# Replacing residues in an antibody against a MazG domain protein

## The starting design and how it sits

The starting design is an antibody Fv, modelled against a largely helical, glutamate-rich face of its target, a Bacteroidota protein containing a putative MazG NTP pyrophosphohydrolase catalytic core domain.

Target sequence: MEQKDFILREIEKIGLIISSIRQKLFGGKENLSLTIENKINDASGMLLEESDFNLNEFLSLNIEESNEYISTFKGFNNENIELLADCISQICMTDNSGGSKKYLEKALQLYELCNLKSKTYSLKRENKIVTLANDIRNKTTDNQTN

Starting design: VH: QVQLQESGPGLVKPSETLSLTCTVSGFSKKTFFYHWVRQAPGKGLEWLGVIFKSGKTTYNTPFTSRLTISVDTSKNQFSLKLSSVTAADTAVYYCARAEFSSMEHWGQGTLVTVSS VL: EIVLTQSPDFQSVTPKEKVTITCRASQSIDEHLHWYQQKPDQSPKLLIKHATTLASGIPSRFSGSGSGTDFTLTINSLEAEDAATYYCQQVYTSVRTFGQGTKLEIK

Predicted starting complex, target first:
Amino acid sequence: MEQKDFILREIEKIGLIISSIRQKLFGGKENLSLTIENKINDASGMLLEESDFNLNEFLSLNIEESNEYISTFKGFNNENIELLADCISQICMTDNSGGSKKYLEKALQLYELCNLKSKTYSLKRENKIVTLANDIRNKTTDNQTN
Amino acid sequence: QVQLQESGPGLVKPSETLSLTCTVSGFSKKTFFYHWVRQAPGKGLEWLGVIFKSGKTTYNTPFTSRLTISVDTSKNQFSLKLSSVTAADTAVYYCARAEFSSMEHWGQGTLVTVSS
Amino acid sequence: EIVLTQSPDFQSVTPKEKVTITCRASQSIDEHLHWYQQKPDQSPKLLIKHATTLASGIPSRFSGSGSGTDFTLTINSLEAEDAATYYCQQVYTSVRTFGQGTKLEIK
Repeated sequence: MEQKDFILREIEKIGLIISSIRQKLFGGKENLSLTIENKINDASGMLLEESDFNLNEFLSLNIEESNEYISTFKGFNNENIELLADCISQICMTDNSGGSKKYLEKALQLYELCNLKSKTYSLKRENKIVTLANDIRNKTTDNQTN
Repeated sequence: QVQLQESGPGLVKPSETLSLTCTVSGFSKKTFFYHWVRQAPGKGLEWLGVIFKSGKTTYNTPFTSRLTISVDTSKNQFSLKLSSVTAADTAVYYCARAEFSSMEHWGQGTLVTVSS
Repeated sequence: EIVLTQSPDFQSVTPKEKVTITCRASQSIDEHLHWYQQKPDQSPKLLIKHATTLASGIPSRFSGSGSGTDFTLTINSLEAEDAATYYCQQVYTSVRTFGQGTKLEIK
């Protein structure tokens, strides 16, 4: 089955790219003061160069368009979608700026997409969703004039 | 270079169906969103709808009962059908391509007149 | 539905002057706003994406600013070729909407 072998390679490729992003950004390097936007741009560059997935533009899409875009990439199975959501969430946790709300909302959307596609629940994923929803609520409360 | 060209009849009778085709040429390795936008003479731009490469559509609310957008990926074409037209549907119709949310590539537009 | 209201509807302008066009959204749309330029008898052309980012090939005299509900397009030294109608577009919701347009003419 040539199609099955291709899909597995795409899944492995996306997983490795996301792992490399997280290692580059969070692997115990020197404390450089990078903004959330700089970290998102770095992640986007790596995804775009290696897989044609444009993270910066993906983050500008609405929920229906986001789901359609990511579903065209065979390498984005539930595991990799959740890993991308983890990466976005982790980037936002390094800075308490009010500009991270839209990225956290996208990460929440990706976790919920995993639930929809798997038709099963993961207790670990549900805990991530609750934590992320609380973080979004706190940023909204701090920025009432948004 | 990405190019878009609208084609179809320039005159449609009231109550009939307006039908247009957009042919897309040029290099494409990416997922794309295809839009239809219209502009009545002397008026502003009115967004009609979008079709994703997958064939899923979203239509502007006033058009949900009359509008059908479809895609033929084998011909690099997407189409517009607007049923039960009236003089109010007289406009220049544009097709546009968005890699993401912004419409970077537009056709030249085609005038469709609805008249007896 | 998100309504975009542009100001002014029409402006007669002098070359080399600074021109400011505003777009106000009926609710917050974050940065999900694009600007398009349409010259007479031409198709629209993307000018600014995501409120502030110049599209490819657009001269640096154009700039965009704002977020939330209030957005501004600025032309810092108007040229004769900038006579056009300018539209903002929101892409925050699945149903897109355009502003009513702002027509600039050269005096």

Every structure and binding outcome here comes from computation, not experiment. HC and LC mark the antibody's heavy and light chains, and residues without either label belong to the target. Numbering is sequential along each chain.

In CDR-H2, HC F52 rests against E65 and E68, HC K56 lies along E68, and HC S54 and HC T58 hydrogen-bond to E68 and E64 respectively. HC T31 meets Y69 and T72, while HC F100 nestles among N54, E57, L61 and Y69. Salt bridges join LC E31 to K102, LC K49 to E57 and LC R96 to E65.

Each round is compared with the template, the best design so far.

## Round 1: HC T31→V and LC E31→D

Does this variant bind more tightly or more loosely than the template?

Result: More tightly, by prediction. In CDR-H1, valine gives up threonine's hydrogen bond to T72 but still touches Y69 and T72, which may suit a nonpolar neighbour. In CDR-L1, the shorter aspartate keeps the salt bridge to K102, while LC H32 loses its hydrogen bond to the S60 backbone. Neither replacement can be credited alone, and both enter the template.

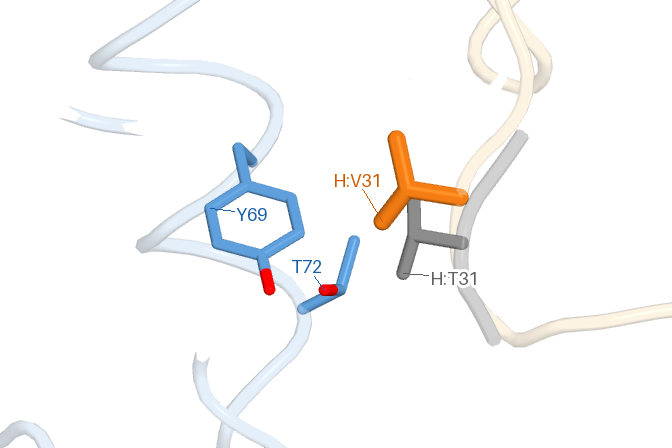
HC T31→V beside Y69 and T72, with the old side chain gray, the new one orange and target residues blue. In every panel, a dashed line is a polar contact in that particular model; the text follows the consensus of the predictions, so the two can differ.

## Round 2: HC K30→N

Does HC K30→N hurt or help?

Result: It helps predicted binding. The CDR-H1 lysine only grazes D52, and asparagine makes no lasting contact. Elsewhere, HC K56 gains a salt bridge to E64 and LC H32 regains its bond to S60, so the benefit may be indirect. The replacement is kept.

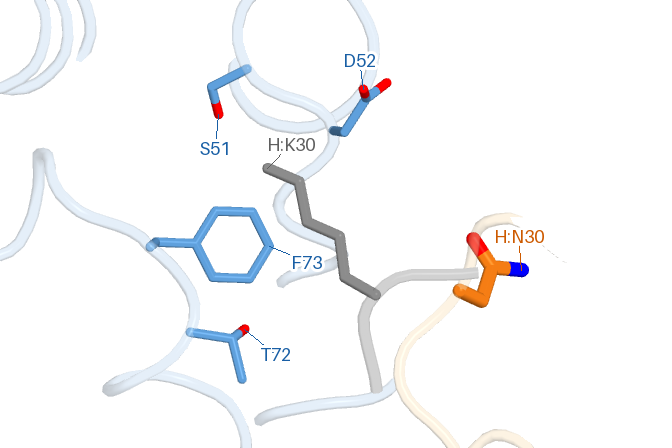
HC K30→N with target residues S51, D52, T72 and F73.

## Round 3: HC F52→N

What is the verdict on HC F52→N?

Result: Strongly detrimental in the model. The phenylalanine lies across E64, E65 and E68, probably covering the carbon stems of their side chains. A small amide would cover less, though the variant yields no reliable pose to confirm this. The template stands.

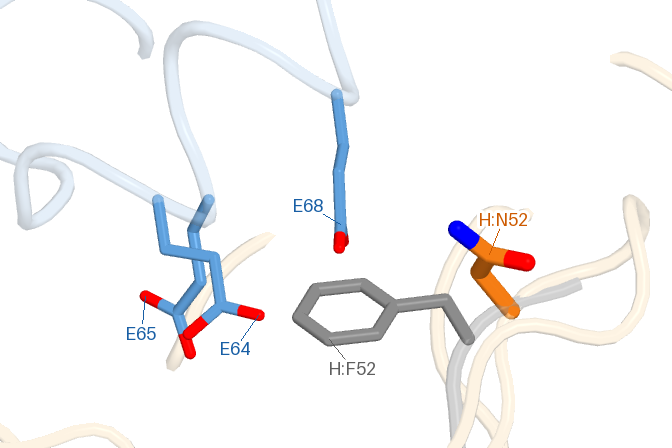
HC F52→N with E64, E65 and E68.

## Round 4: LC D30→Y and LC D31→Y

Should this pair be avoided?

Result: Yes, predicted binding drops sharply. In the template, LC D30 sits near the like-charged E105 and LC D31 pairs with K102. Tyrosines remove both charges and add bulk to CDR-L1. Losing the salt bridge may matter, but the variant cannot be placed with confidence. Neither replacement is kept.

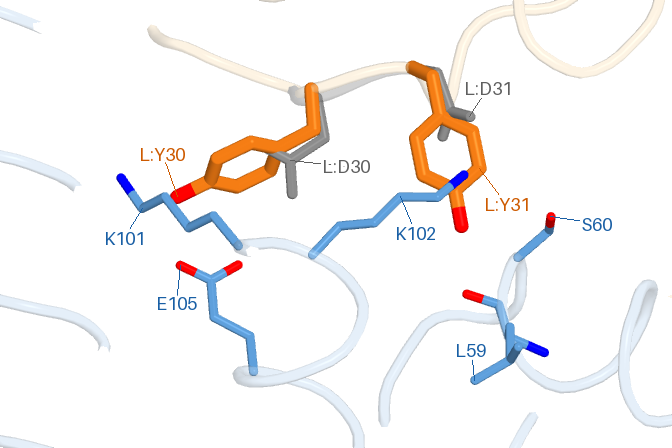
LC D30→Y and LC D31→Y, overlaid on the earlier design's pose, with L59, S60, K101, K102 and E105.

## Round 5: HC K56→N

Is binding tighter or looser with HC K56→N?

Result: Looser, as computed. Lysine bridges to E64 and lies along E68, whereas asparagine only hydrogen-bonds to E68. Its shorter reach and lack of charge probably suit this acidic patch less well. The lysine stays.

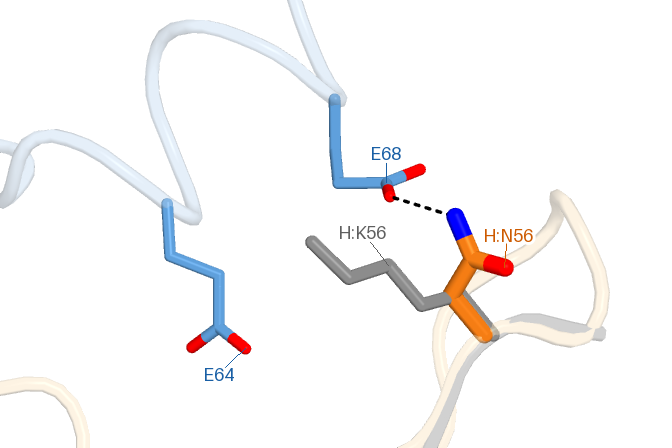
HC K56→N with E64 and E68.

## Round 6: HC F33→W and HC G55→E

Do these replacements help or hurt?

Result: They are predicted to help. In CDR-H1, phenylalanine touches only E65, while the broader tryptophan also reaches L61 and Y69. HC position 55, in CDR-H2, has no persistent contact before or after. The added nonpolar packing is the likelier cause, although it is not tested alone. Both replacements join the template.

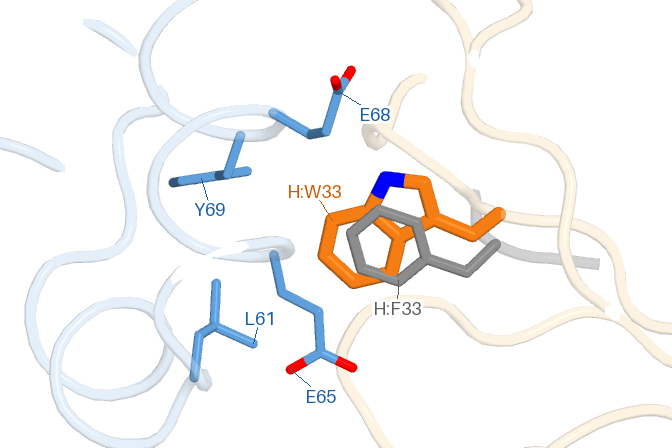
HC F33→W with L61, E65, E68 and Y69.

## Round 7: HC F52→S and HC S54→T

What is the verdict on this CDR-H2 pair?

Result: Detrimental to modelled binding. Serine trades the ring's packing across the glutamates for a hydrogen bond to E68, and threonine keeps its position's bond to E68 while adding packing. HC F32 now meets Y69 and T72, but HC V31 and HC W33 leave Y69, and HC T58 releases E64. The new contacts apparently fail to cover the losses, and the template is unchanged.

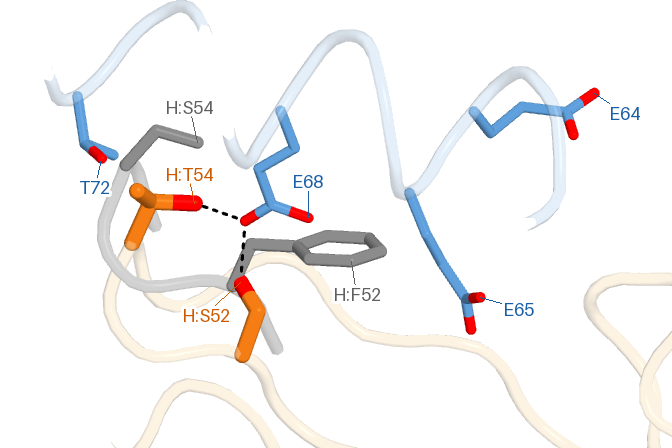
HC F52→S and HC S54→T with E64, E65, E68 and T72.

## Round 8: HC S54→Y and LC R96→H

Is this a combination to avoid?

Result: Yes, computed binding falls. Tyrosine loses serine's hydrogen bond to E68 and finds no stable partner. In CDR-L3, histidine offers E65 a hydrogen bond in place of arginine's salt bridge and packing. HC F52 also shifts from E64 toward T72, and HC W33 leaves L61. Either replacement could be responsible, and neither is kept.

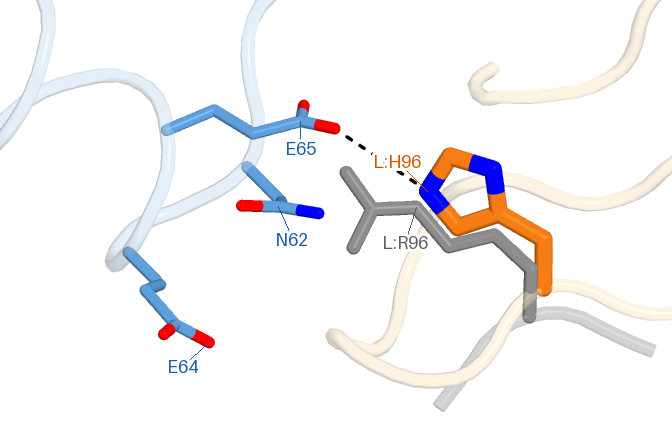
LC R96→H with N62, E64 and E65.

## Round 9: HC V31→Q and HC S54→H

Does this variant hold the target more tightly or more loosely?

Result: Far more loosely, by prediction. Glutamine loses valine's contact with Y69 and T72, and histidine loses the bond to E68. As in round 8, HC F52 trades E64 for T72 and HC W33 leaves L61, suggesting that a ring at HC position 54 disturbs the fit. The template stands.

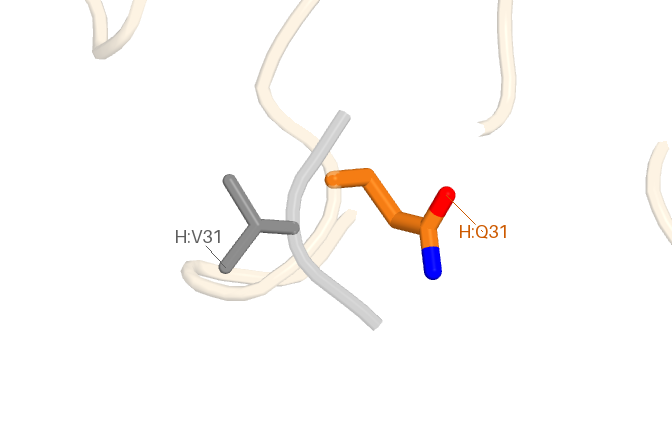
HC V31→Q, with the old binder overlaid on the new pose and no target residue near enough to draw.

## Round 10: HC K56→Y

Does HC K56→Y hurt or help?

Result: It hurts predicted binding badly. Tyrosine still lies along E68, but a hydrogen bond replaces the salt bridge to E64. HC W33 loses L61 and Y69, and HC F52 slips off E64. A neutral ring seems a poor substitute for a flexible cation, and the lysine stays.

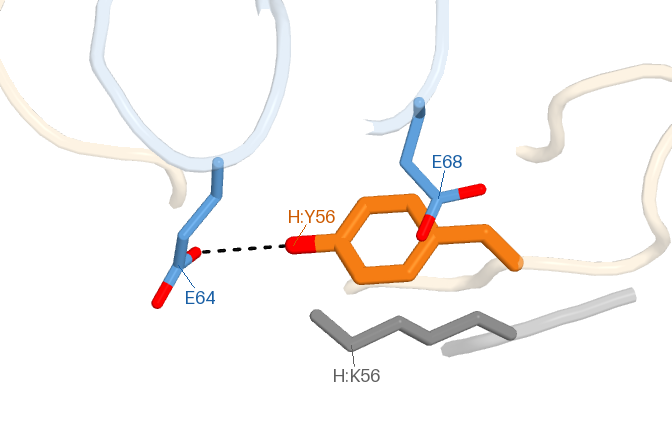
HC K56→Y with E64 and E68.

## Round 11: HC F52→R and LC R96→S

What is the verdict on these two together?

Result: Highly detrimental, as modelled. Both original residues touch E65, HC F52 through its ring and LC R96 through packing and a salt bridge. Removing them may undermine the centre of the interface, but no dependable pose shows how. Both replacements are dropped.

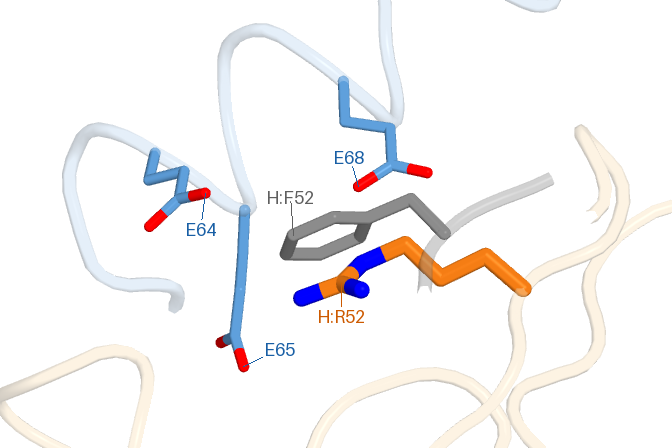
HC F52→R with E64, E65 and E68.

## Round 12: HC F52→H and LC Y92→Q

Should these replacements be avoided?

Result: As a pair, yes: expected binding falls steeply. Histidine puts a smaller, more polar ring where phenylalanine spans the glutamates. LC Y92 in CDR-L3 only brushes N62, so the HC change is the likelier cause, though the variant's placement is too uncertain to tell. The template stands.

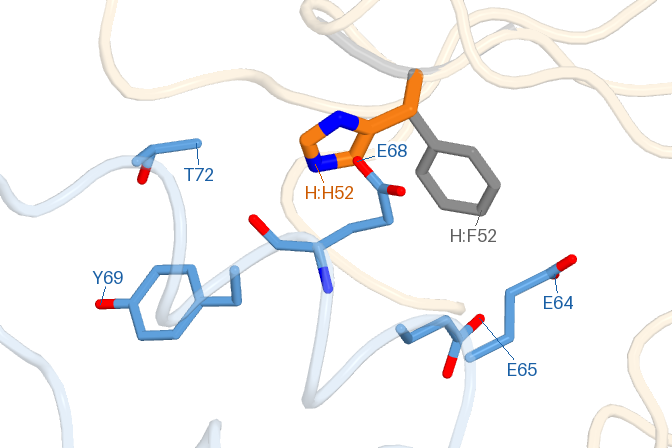
HC F52→H, overlaid on the earlier design's pose, with E64, E65, E68, Y69 and T72.

## Round 13: HC F52→R and HC K56→R

Do two arginines make binding tighter or looser?

Result: Much looser in the prediction. HC R52 forms a salt bridge with E68 but no longer covers E64 or E65. HC R56 keeps the bridge to E64 without lying along E68, and HC W33 loses L61. Extra charge pairing apparently cannot replace the packing, and neither arginine is kept.

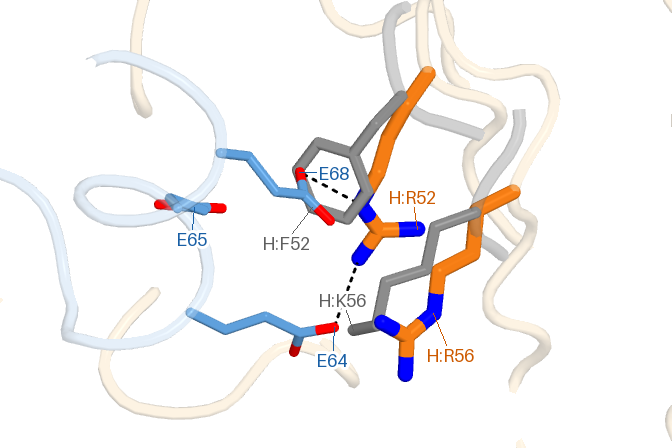
HC F52→R and HC K56→R with E64, E65 and E68.

## Round 14: LC D30→I

Does LC D30→I help or hurt?

Result: Neither; predicted binding is about the same. Isoleucine removes the like charge near E105 and leans on K102, while HC W33 loses Y69. These effects may cancel, or each may matter little. The template keeps aspartate.

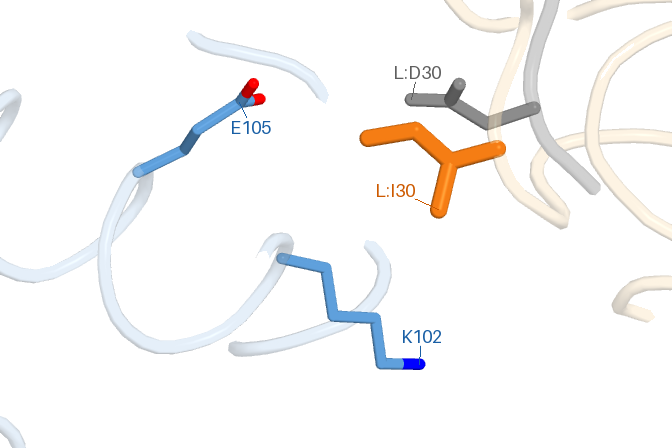
LC D30→I with K102 and E105.

## Round 15: HC F52→R

What is the verdict on HC F52→R alone?

Result: Severely detrimental to computed binding. Arginine again pairs with E68 and gives up packing on E64 and E65. HC S54 loses its bond to E68, and HC V31 and HC W33 leave Y69. Despite the acidic surroundings, this position seems to favor a flat nonpolar face over a positive charge. Phenylalanine stays.

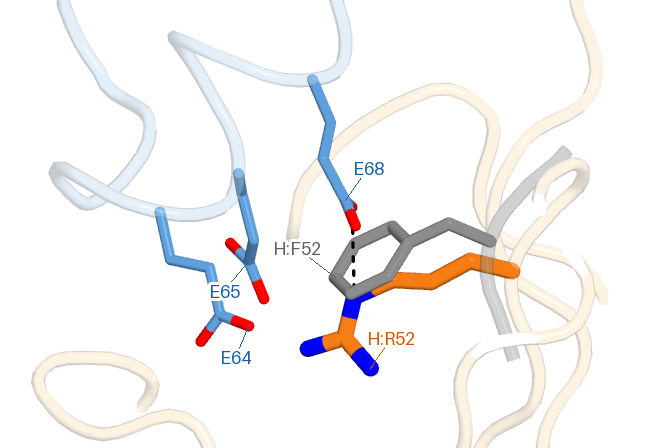
HC F52→R beside E64, E65 and E68.

## Round 16: HC K56→L

Should HC K56→L be avoided?

Result: Yes, predicted binding drops greatly. Leucine might mimic lysine's carbon chain against E68, but it cannot form the salt bridge to E64. With no trustworthy pose for the variant, that explanation remains an inference. The template is unchanged.

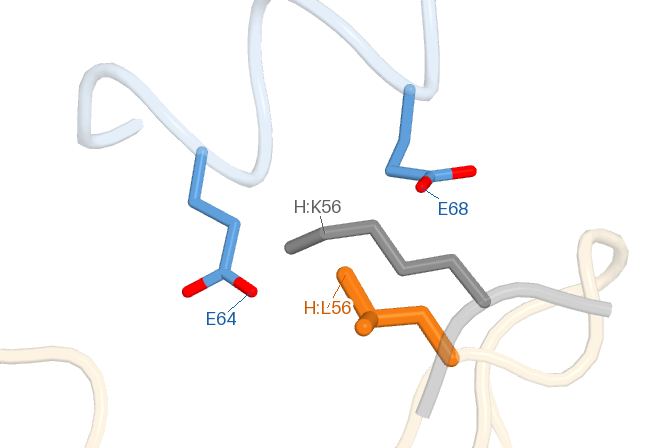
HC K56→L with E64 and E68.

## Which design ranks best?

The round 6 template ranks best, with predicted binding far better than the start and a confidently modelled interface. It carries HC K30→N, HC T31→V, HC F33→W, HC G55→E and LC E31→D.

Final design: VH: QVQLQESGPGLVKPSETLSLTCTVSGFSKNVFWYHWVRQAPGKGLEWLGVIFKSEKTTYNTPFTSRLTISVDTSKNQFSLKLSSVTAADTAVYYCARAEFSSMEHWGQGTLVTVSS VL: EIVLTQSPDFQSVTPKEKVTITCRASQSIDDHLHWYQQKPDQSPKLLIKHATTLASGIPSRFSGSGSGTDFTLTINSLEAEDAATYYCQQVYTSVRTFGQGTKLEIK

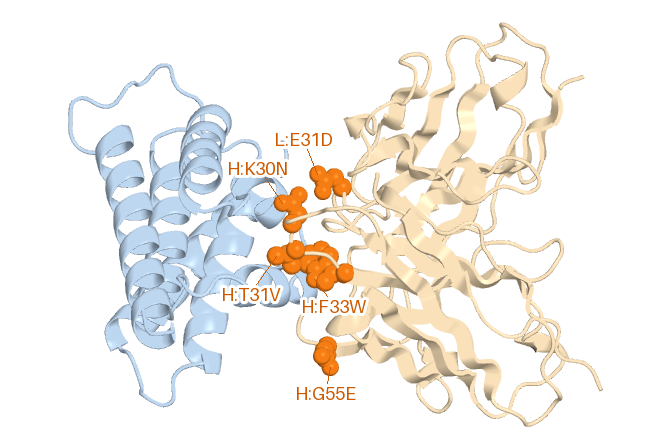
The whole final complex, with the target pale blue, the binder pale orange and side chains that differ from the start as orange spheres.

## What does this target want from a binder?

The predictions favor aromatic packing on the E64, E65 and E68 patch, with charged and polar partners around it. That means phenylalanine at HC 52, lysine at HC 56 and, on evidence from paired replacements only, a small serine at HC 54 and arginine at LC 96.

Around L61, Y69 and T72, the favored design places nonpolar HC V31, HC W33 and the unvaried HC F100. It also keeps an acid at LC 31 opposite K102, whereas LC 30 accepts either aspartate or isoleucine.

The predictions argue against polar or charged replacements at HC 52, neutral ones at HC 56, paired tyrosines at LC 30 and LC 31, and probably rings at HC 54. Even on this acidic surface, they do not reward a salt bridge gained at the cost of central packing.